Side-chain swaps in a minibinder against MraZ

The site on the bacterial transcriptional regulator MraZ posed a problem of mixed chemistry: a binder had to cover phenylalanines and leucines while accommodating the charged side chains around them. A 64-residue, three-helix minibinder was varied against this surface. Every structure was computed and every binding outcome inferred from it, with nothing measured.

Target sequence: MFLGEFQHTVDDKNRLILPAKFRESFADGLIITKGFENCLFVFSKAEWPGIEEKITSLQLLKKDARKLSRFFFGGASEEVPDKNGRIVVPAHLRDFADLKKDVVVVGVSNRLEIWSKSNWKKYVVEAEKSYEDTAEELADIGL

Starting binder: SEEERRRRRLARRLRRKLFSYIFEPDSRMTEEDKREFLRALVEVFGGDEETAFDKFLEWMEERH

The predicted pose of the binder on its target:
Amino acid sequence: MFLGEFQHTVDDKNRLILPAKFRESFADGLIITKGFENCLFVFSKAEWPGIEEKITSLQLLKKDARKLSRFFFGGASEEVPDKNGRIVVPAHLRDFADLKKDVVVVGVSNRLEIWSKSNWKKYVVEAEKSYEDTAEELADIGL
Amino acid sequence: SEEERRRRRLARRLRRKLFSYIFEPDSRMTEEDKREFLRALVEVFGGDEETAFDKFLEWMEERH
Repeated sequence: MFLGEFQHTVDDKNRLILPAKFRESFADGLIITKGFENCLFVFSKAEWPGIEEKITSLQLLKKDARKLSRFFFGGASEEVPDKNGRIVVPAHLRDFADLKKDVVVVGVSNRLEIWSKSNWKKYVVEAEKSYEDTAEELADIGL
Repeated sequence: SEEERRRRRLARRLRRKLFSYIFEPDSRMTEEDKREFLRALVEVFGGDEETAFDKFLEWMEERH
């Protein structure tokens, strides 16, 4: 459903405009949470309950579901876009993702990702360089 | 060092794998997947499973 890479900015009120093609999917609200590589994930209200269930039901160790829940839910924020499709990005999430003025919004199947432009550039470069080496190293340890 | 860079690459891949199990549609983590994931955490972070998992969570927080 969500595809594409879009360059946007965070304004002086810490708001980010969602790409126009995604606004309808998020109009009734969304959840922003911490992502990998210090990006942010954005889920619709329709998608979020399934994500919640996976987090709360994933028990890697006995009695450790609370630790994962604390990591993901403690940082999560529910936001509702304004009529122009802007959302406020909370300070703790801007700090986590090192968001500055320039950001990249990426559609990835069931979510959006929000990246600082600098972190996105680093991520793309690092992914290209180490893809083959990292895959071999994970295979060596059974993944 | 090379070993430290290798460990960081592996830690990032383990984080991505966890996030994929949680956030990608139709992803499932079987009991065997959980055991393999924990074994890999111990390989990267050391200690027993609980210690390695705690270190992994701390590592994820340190990057903001």

Each variant was built from and compared with the parent sequence, the best design up to that point. Swapped positions always belong to the binder.

(1) Phe19→Leu/Phe53→Leu replaced two rings. Phe19 in helix 1 had rested on target Gly35, Phe36, Phe41 and Phe72, and Phe53 in helix 3 on target Leu60, Leu61, Asp64, Lys67 and Leu68. The binder bearing these swaps was predicted to perform like the parent sequence, which was retained. Leu19 lost Phe41 and Leu53 kept only Leu61 and Lys67, but binder Leu18 and Leu57 gained contacts that may have compensated.

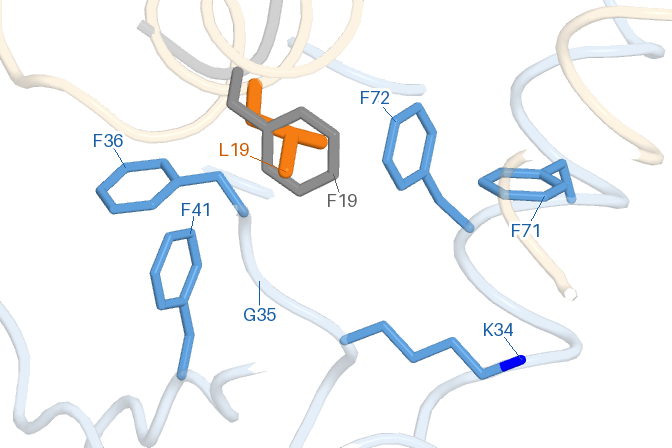
Phe19→Leu near target Phe36, Phe41 and Phe72, with the old side chain gray, the new one orange and target residues blue. In every panel, a dashed line is a polar contact in that particular model; the text follows the consensus of the predictions, so the two can differ.

(2) Phe19→Tyr/Ile22→Val/Met60→Ala added a hydroxyl at position 19 and shortened Ile22, which had touched target Ile55, Leu58 and Phe72, and Met60, which had touched target Phe71. The computed call was better, and this variant became the parent sequence. Tyr19 added Phe71 to its partners, Val22 lost Leu58, and Ala60 still met Phe71. Binder Leu18 and Leu57 reached Phe72 and Phe71, respectively, suggesting a closer fit around those rings, although no single swap could be credited.

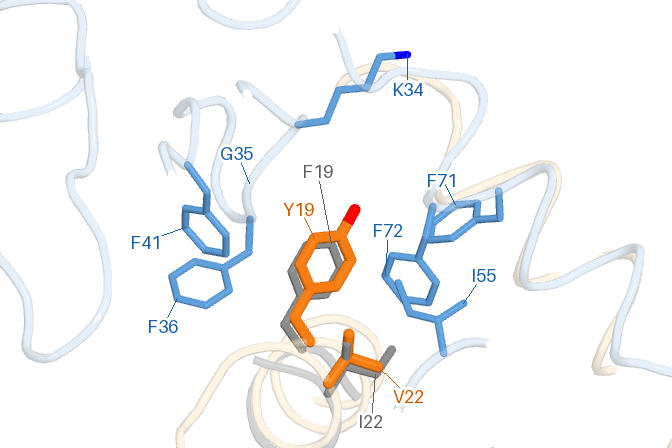
Phe19→Tyr/Ile22→Val among target Phe36, Ile55, Phe71 and Phe72.

(3) Glu50→Tyr/Glu61→Tyr replaced helix 3 acids that had grazed target Leu61 and lain against target Phe71, respectively. The pair tended to worsen predicted binding. Tyr50 settled onto Leu61 and Tyr61 kept Phe71, so the contacts did not explain the decline.

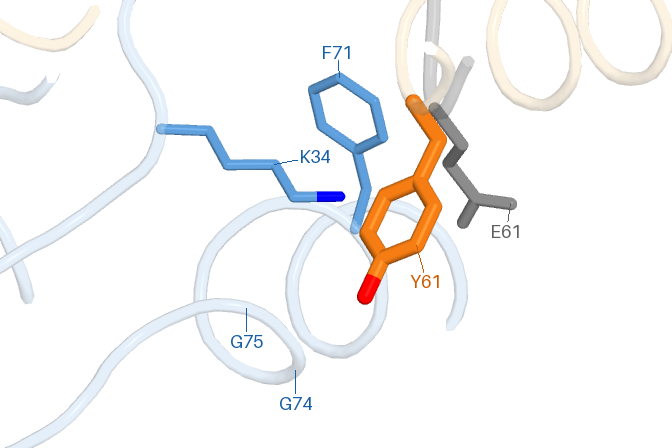
Glu61→Tyr beside target Lys34 and Phe71.

(4) Glu24→Asp/Arg63→Lys preserved two loop charges. Glu24 had formed a backbone hydrogen bond with target Lys54 and a salt bridge with target Arg111, while Arg63 had met target Phe96 and Asp98. Modelled engagement persisted essentially unchanged, and the parent sequence stood. Both positions kept their salt bridges, probably explaining the tolerance. New Lys63 contacts with target Asn38 and Asp95 brought no evident benefit.

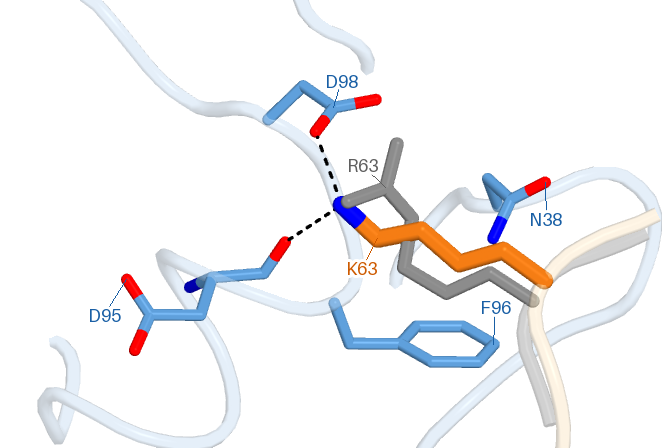
Arg63→Lys near target Asn38, Asp95, Phe96 and Asp98.

(5) Arg9→Tyr/Arg13→Asp altered helix 1, where Arg9 had paired with target Glu137 and Arg13 had touched target Thr134 and Leu138. The swaps were predicted to be neutral for binding and were not kept. Neither new residue held a steady contact, implying that these interactions contributed little.

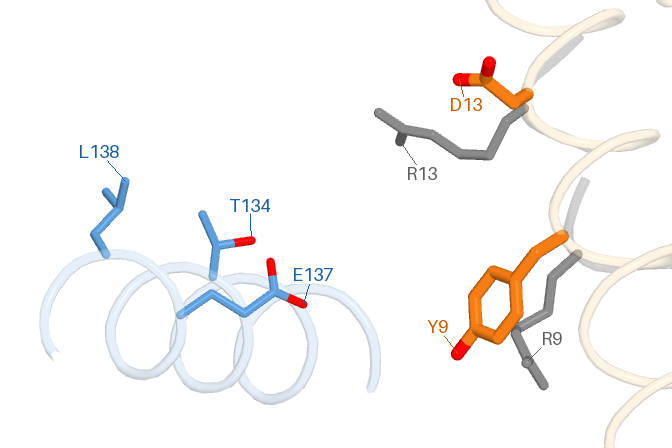
Arg9→Tyr/Arg13→Asp near target Thr134, Glu137 and Leu138.

(6) Glu24→Asp/Ser27→Gly/Glu61→Asp shortened two loop residues hydrogen-bonded to target Lys54 and a helix 3 neighbor of target Phe71. This binder matched the parent sequence in the predictions and did not replace it. The backbone bonds to Lys54 survived, presumably because they needed no particular side chain, and Asp61 gained a salt bridge with target Lys34.

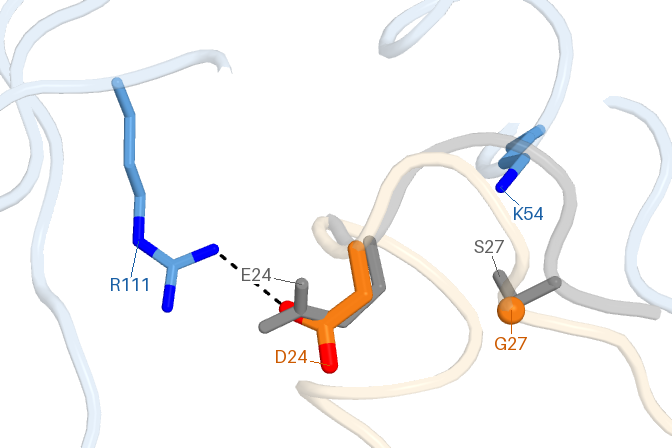
Glu24→Asp/Ser27→Gly beside target Lys54 and Arg111.

(7) Glu24→Trp/Phe53→Trp enlarged the partner of target Arg111 and the ring covering target Leu61, Asp64, Lys67 and Leu68. The computed call was worse. Trp24 touched target Ser109 but could not form the salt bridge, and Trp53 traded Lys67 for target Leu60. Binder Tyr21 and Ser27 lost backbone bonds to target Lys54, suggesting that the bulk disturbed the region around the loop.

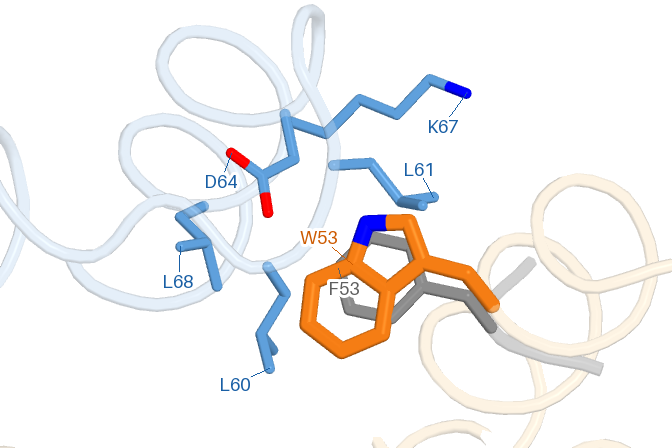
Phe53→Trp near target Leu60, Leu61, Lys67 and Leu68.

(8) Leu18→Tyr/Glu43→Leu changed a helix 1 leucine lying on target Phe72 and a helix 2 acid with no steady partner. Together they worsened predicted binding greatly. Tyr18 added target Leu60 and Leu43 reached target Ile141, while binder Phe53 lost target Lys67. A larger, more polar residue at 18 may have fitted poorly, but the contacts did not account for so large a decline.

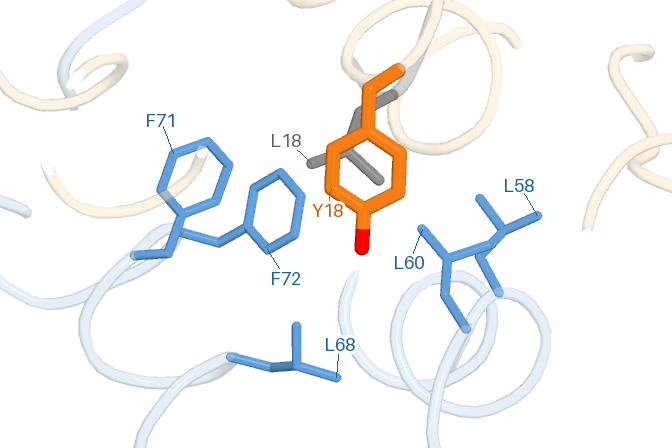
Leu18→Tyr among target Leu58, Leu60, Phe71 and Phe72.

(9) Arg9→Val/Leu38→Glu replaced the partner of target Glu137 and a helix 2 leucine set against target Leu60 and Leu61. Modelled engagement waned. Val9 only brushed Glu137, and Glu38 kept Leu60 alone. Because Arg9 had seemed dispensable in variant 5, the likelier cause was a carboxylate placed against nonpolar side chains.

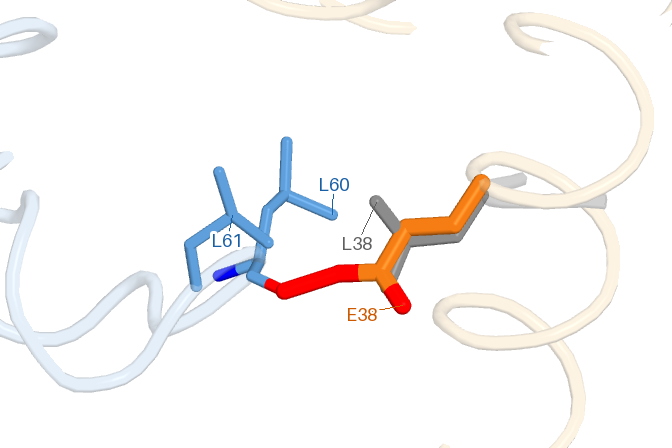
Leu38→Glu beside target Leu60 and Leu61.

(10) Tyr19→Phe/Phe23→Leu/Lys34→His restored the original ring at 19 and changed two other residues. Phe23 in helix 1 had sat among target Phe41, Phe43, Ile51 and Phe72, and binder Lys34 along target Leu58 and Leu60. The combination was predicted to be strongly detrimental to binding. Phe19 kept the tyrosine's partners, His34 shifted toward target Gln59, and Leu23 lost Ile51 and Phe72. Binder Glu24 also lost its salt bridge. An underfilled pocket around position 23 was a plausible cause, though it was not isolated.

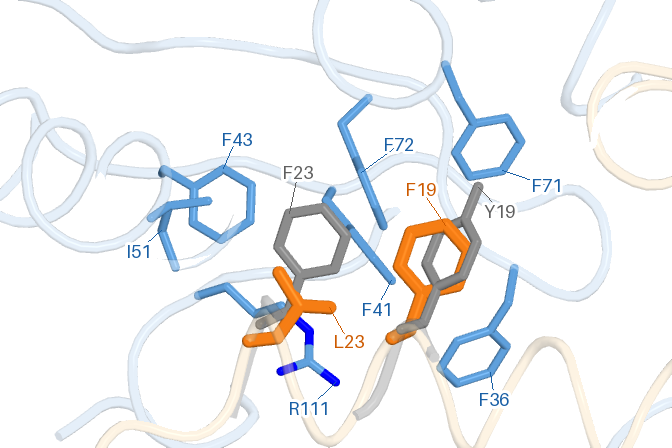
Tyr19→Phe/Phe23→Leu among target Phe36, Phe41, Phe43, Ile51 and Phe72.

(11) Phe23→Trp/Arg63→Ala enlarged the ring in that pocket and truncated the residue contacting target Phe96 and Asp98. The binder bearing them was predicted to underperform the parent sequence. Trp23 kept the pocket contacts and added target Thr33, but its backbone bond moved from target Asn110 to Arg111. Ala63 made no lasting contact. Crowding, the lost salt bridge to Asp98, or both could have been responsible.

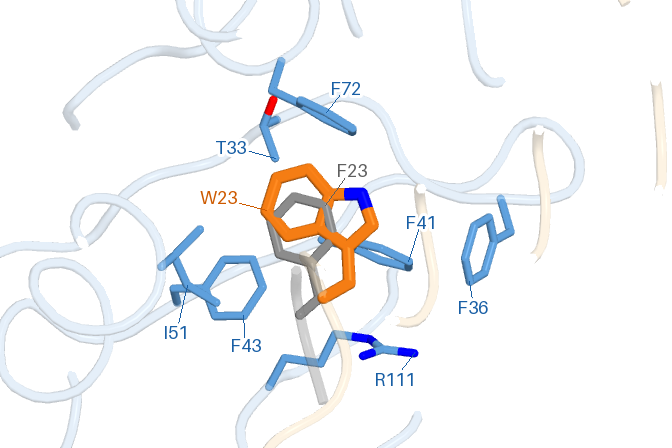
Phe23→Trp among target Thr33, Phe41, Phe43 and Arg111.

(12) Arg6→Lys/Tyr19→Arg/Glu49→Gln changed residues that had touched, in order, target Glu137, the target's phenylalanine cluster and, marginally, target Leu61. The computed call was worse. Lys6 lost its contact and Gln49 stayed marginal. Arg19 hydrogen-bonded to the backbone of target Lys34 but gave up target Gly35 and Phe41, suggesting that a flexible, charged chain substituted poorly for a ring.

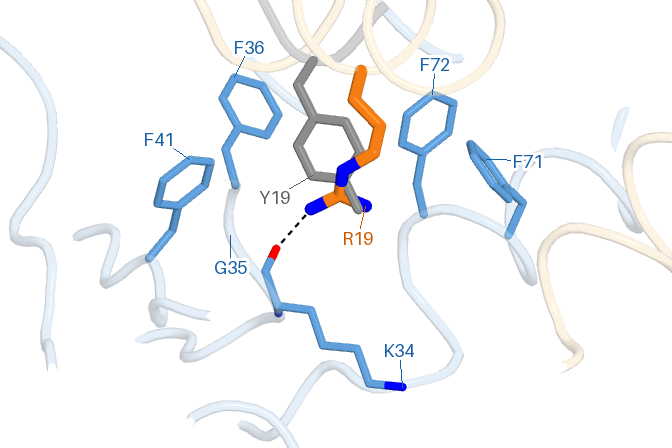
Tyr19→Arg near target Lys34, Phe36, Phe41 and Phe71.

(13) Arg6→Ile/Tyr21→Asn/Glu43→Asp replaced helix 1 residues touching target Glu137 and Leu58, respectively, and the unengaged helix 2 acid. The set tended to leave predicted binding alone and was not adopted. Both contacts disappeared, but Asn21 kept the backbone bond to target Lys54, so these side chains appeared secondary.

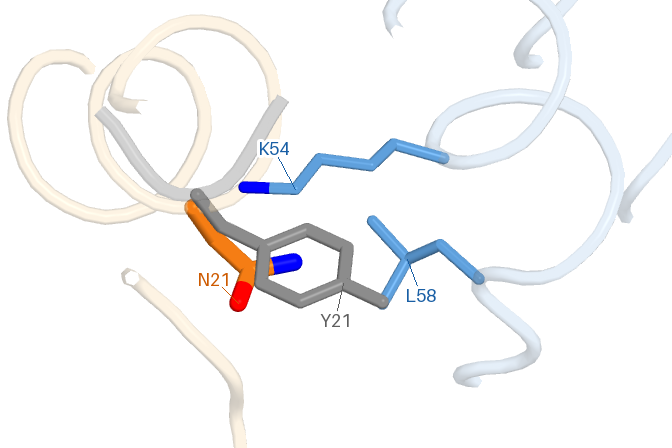
Tyr21→Asn beside target Lys54 and Leu58.

(14) Pro25→Asn/Phe53→Asn/Arg63→Trp affected three separate contacts on the target, centered on Asn110, Lys67 and Asp98. Modelled engagement waned sharply, and the binder could not be placed reliably, leaving no contacts to interpret. A looser loop, lost nonpolar surface at 53 or lost charge at 63 might each have contributed.

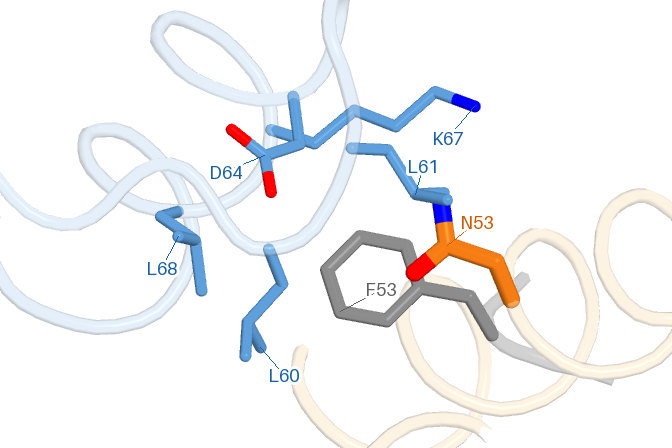
Phe53→Asn, laid onto the parent's pose, near target Leu61, Asp64, Lys67 and Leu68.

(15) Phe23→Tyr/Phe53→Leu added a hydroxyl to the ring among target Phe41, Phe43, Ile51 and Phe72, and shrank the residue covering target Leu61, Asp64, Lys67 and Leu68. The pair was predicted to be beneficial for binding, and the variant became the parent sequence. Tyr23 kept all four partners and added target Thr33, though the backbone bond to target Asn110 was lost. Leu53 touched only Asp64, while binder Glu49 and Leu57 took up Leu61 and Leu68. Since Leu53 had also appeared in neutral variant 1, fuller occupation of the pocket by tyrosine was a reasonable but unproven explanation.

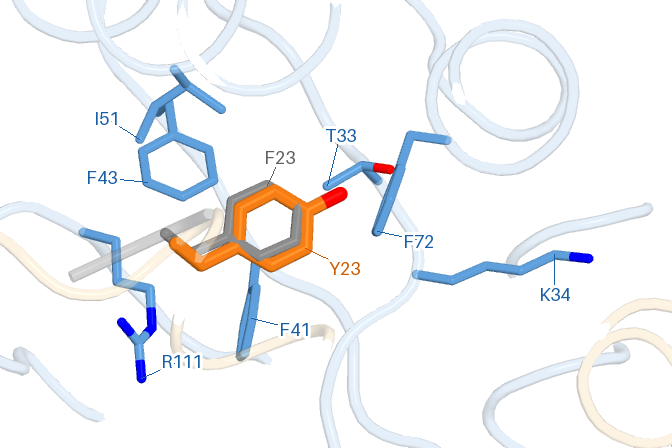
Phe23→Tyr among target Thr33, Phe41, Phe43, Ile51 and Phe72.

(16) Arg16→Gln/Leu18→Lys/Leu57→Phe changed the binder's neighbors of target Phe36, Phe72 and Phe71, respectively. Leu57 had also touched target Lys67 and Leu68. This binder was predicted to fall far short of the parent sequence, and its modelled position was uncertain. Burial of a charge at 18 or crowding at 57 was possible, but no contacts were available to check either.

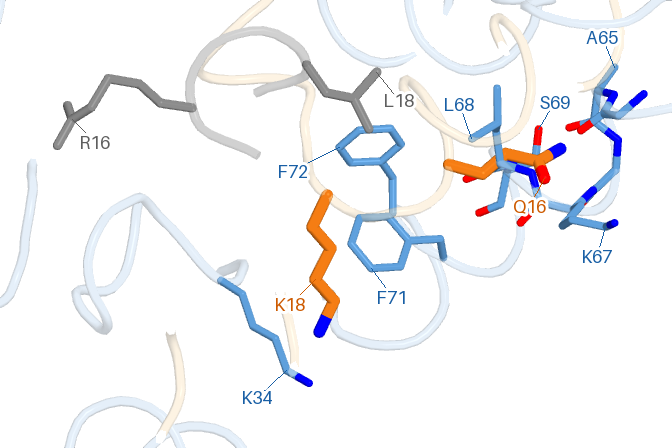
Arg16→Gln/Leu18→Lys, laid onto the parent's pose, near target Leu68, Phe71 and Phe72.

(17) Val22→Gly/Tyr23→Phe removed the side chain touching target Ile55 and Phe72 and the hydroxyl of the pocket ring. The computed call was far worse, with no dependable binding geometry. Phe23 had been serviceable in earlier parents, so glycine, which offers little packing and destabilizes helices, was the likelier main cause.

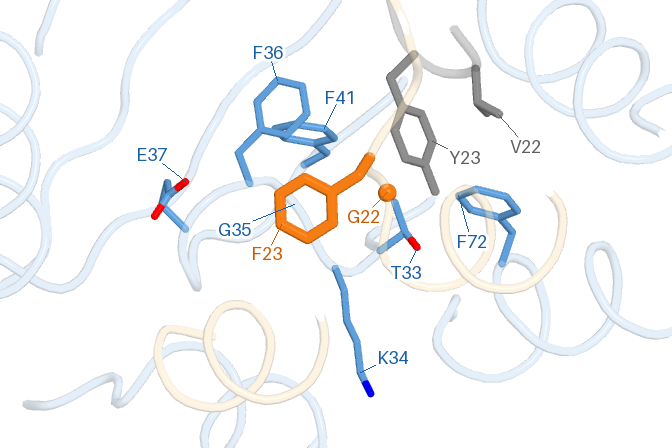
Val22→Gly/Tyr23→Phe, laid onto the parent's pose, near target Thr33, Phe36, Phe41 and Phe72.

(18) Phe37→Met/Leu38→Glu/Glu61→Asp altered two helix 2 residues that together covered target Leu60 and Leu61, and the acid beside target Phe71. The set worsened predicted binding severely. Met37 kept Leu60, Glu38 kept only Leu61, and Asp61 exchanged Phe71 for a salt bridge with target Lys34. As in variant 9, charge against the leucines was suspect, particularly since Asp61 had been tolerated in variant 6, although Met37 may have added to the loss.

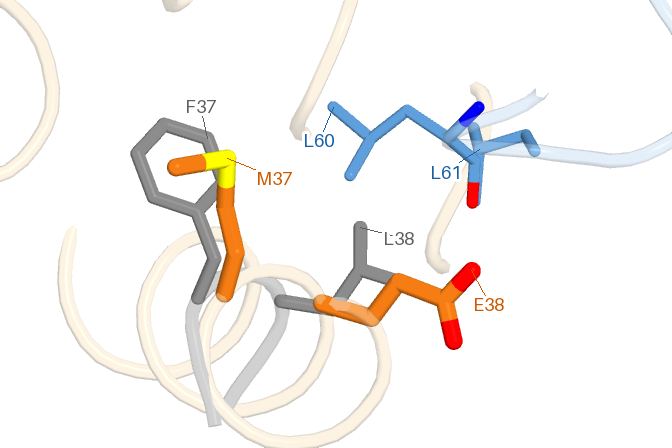
Phe37→Met/Leu38→Glu beside target Leu60 and Leu61.

The best design overall was variant 15, carrying Phe19→Tyr/Ile22→Val/Phe23→Tyr/Phe53→Leu/Met60→Ala. It was predicted to bind far better than the starting binder, with a confidently modelled interface.

Final binder: SEEERRRRRLARRLRRKLYSYVYEPDSRMTEEDKREFLRALVEVFGGDEETALDKFLEWAEERH

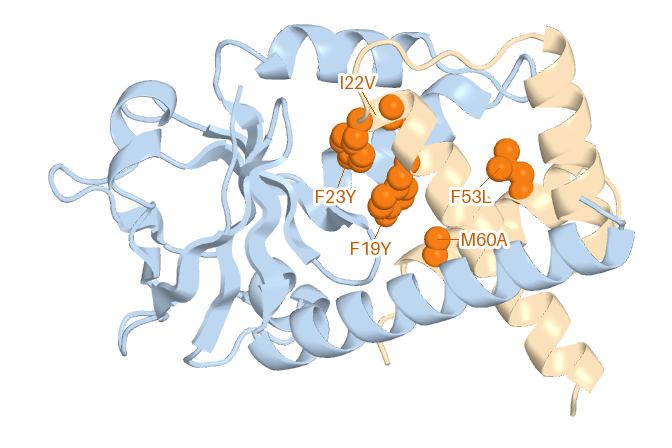
The final complex, with the target pale blue, the binder pale orange and side chains that differ from the start as orange spheres.

The predictions favored a binder that covered the target's phenylalanine cluster with well-sized, uncharged side chains. These were tyrosines at 19 and 23 and aliphatic residues at 18 and 22, supported by Leu57 and Ala60 over target Phe71. Binder Phe37 and Leu38 formed a second nonpolar patch on target Leu60 and Leu61, and leucine sufficed at 53. At the rim, the favored designs kept an acid at 24 for target Arg111 and a base at 63 for target Asp98, whereas positions 6, 9, 13 and 21 tolerated change. Although swaps were always tested in combination, the predictions argued against charge at 18, 19 or 38, glycine at 22, leucine at 23, asparagine at 53, tyrosine at 18 or at 50 and 61 together, and tryptophan at 23, 24 or 53.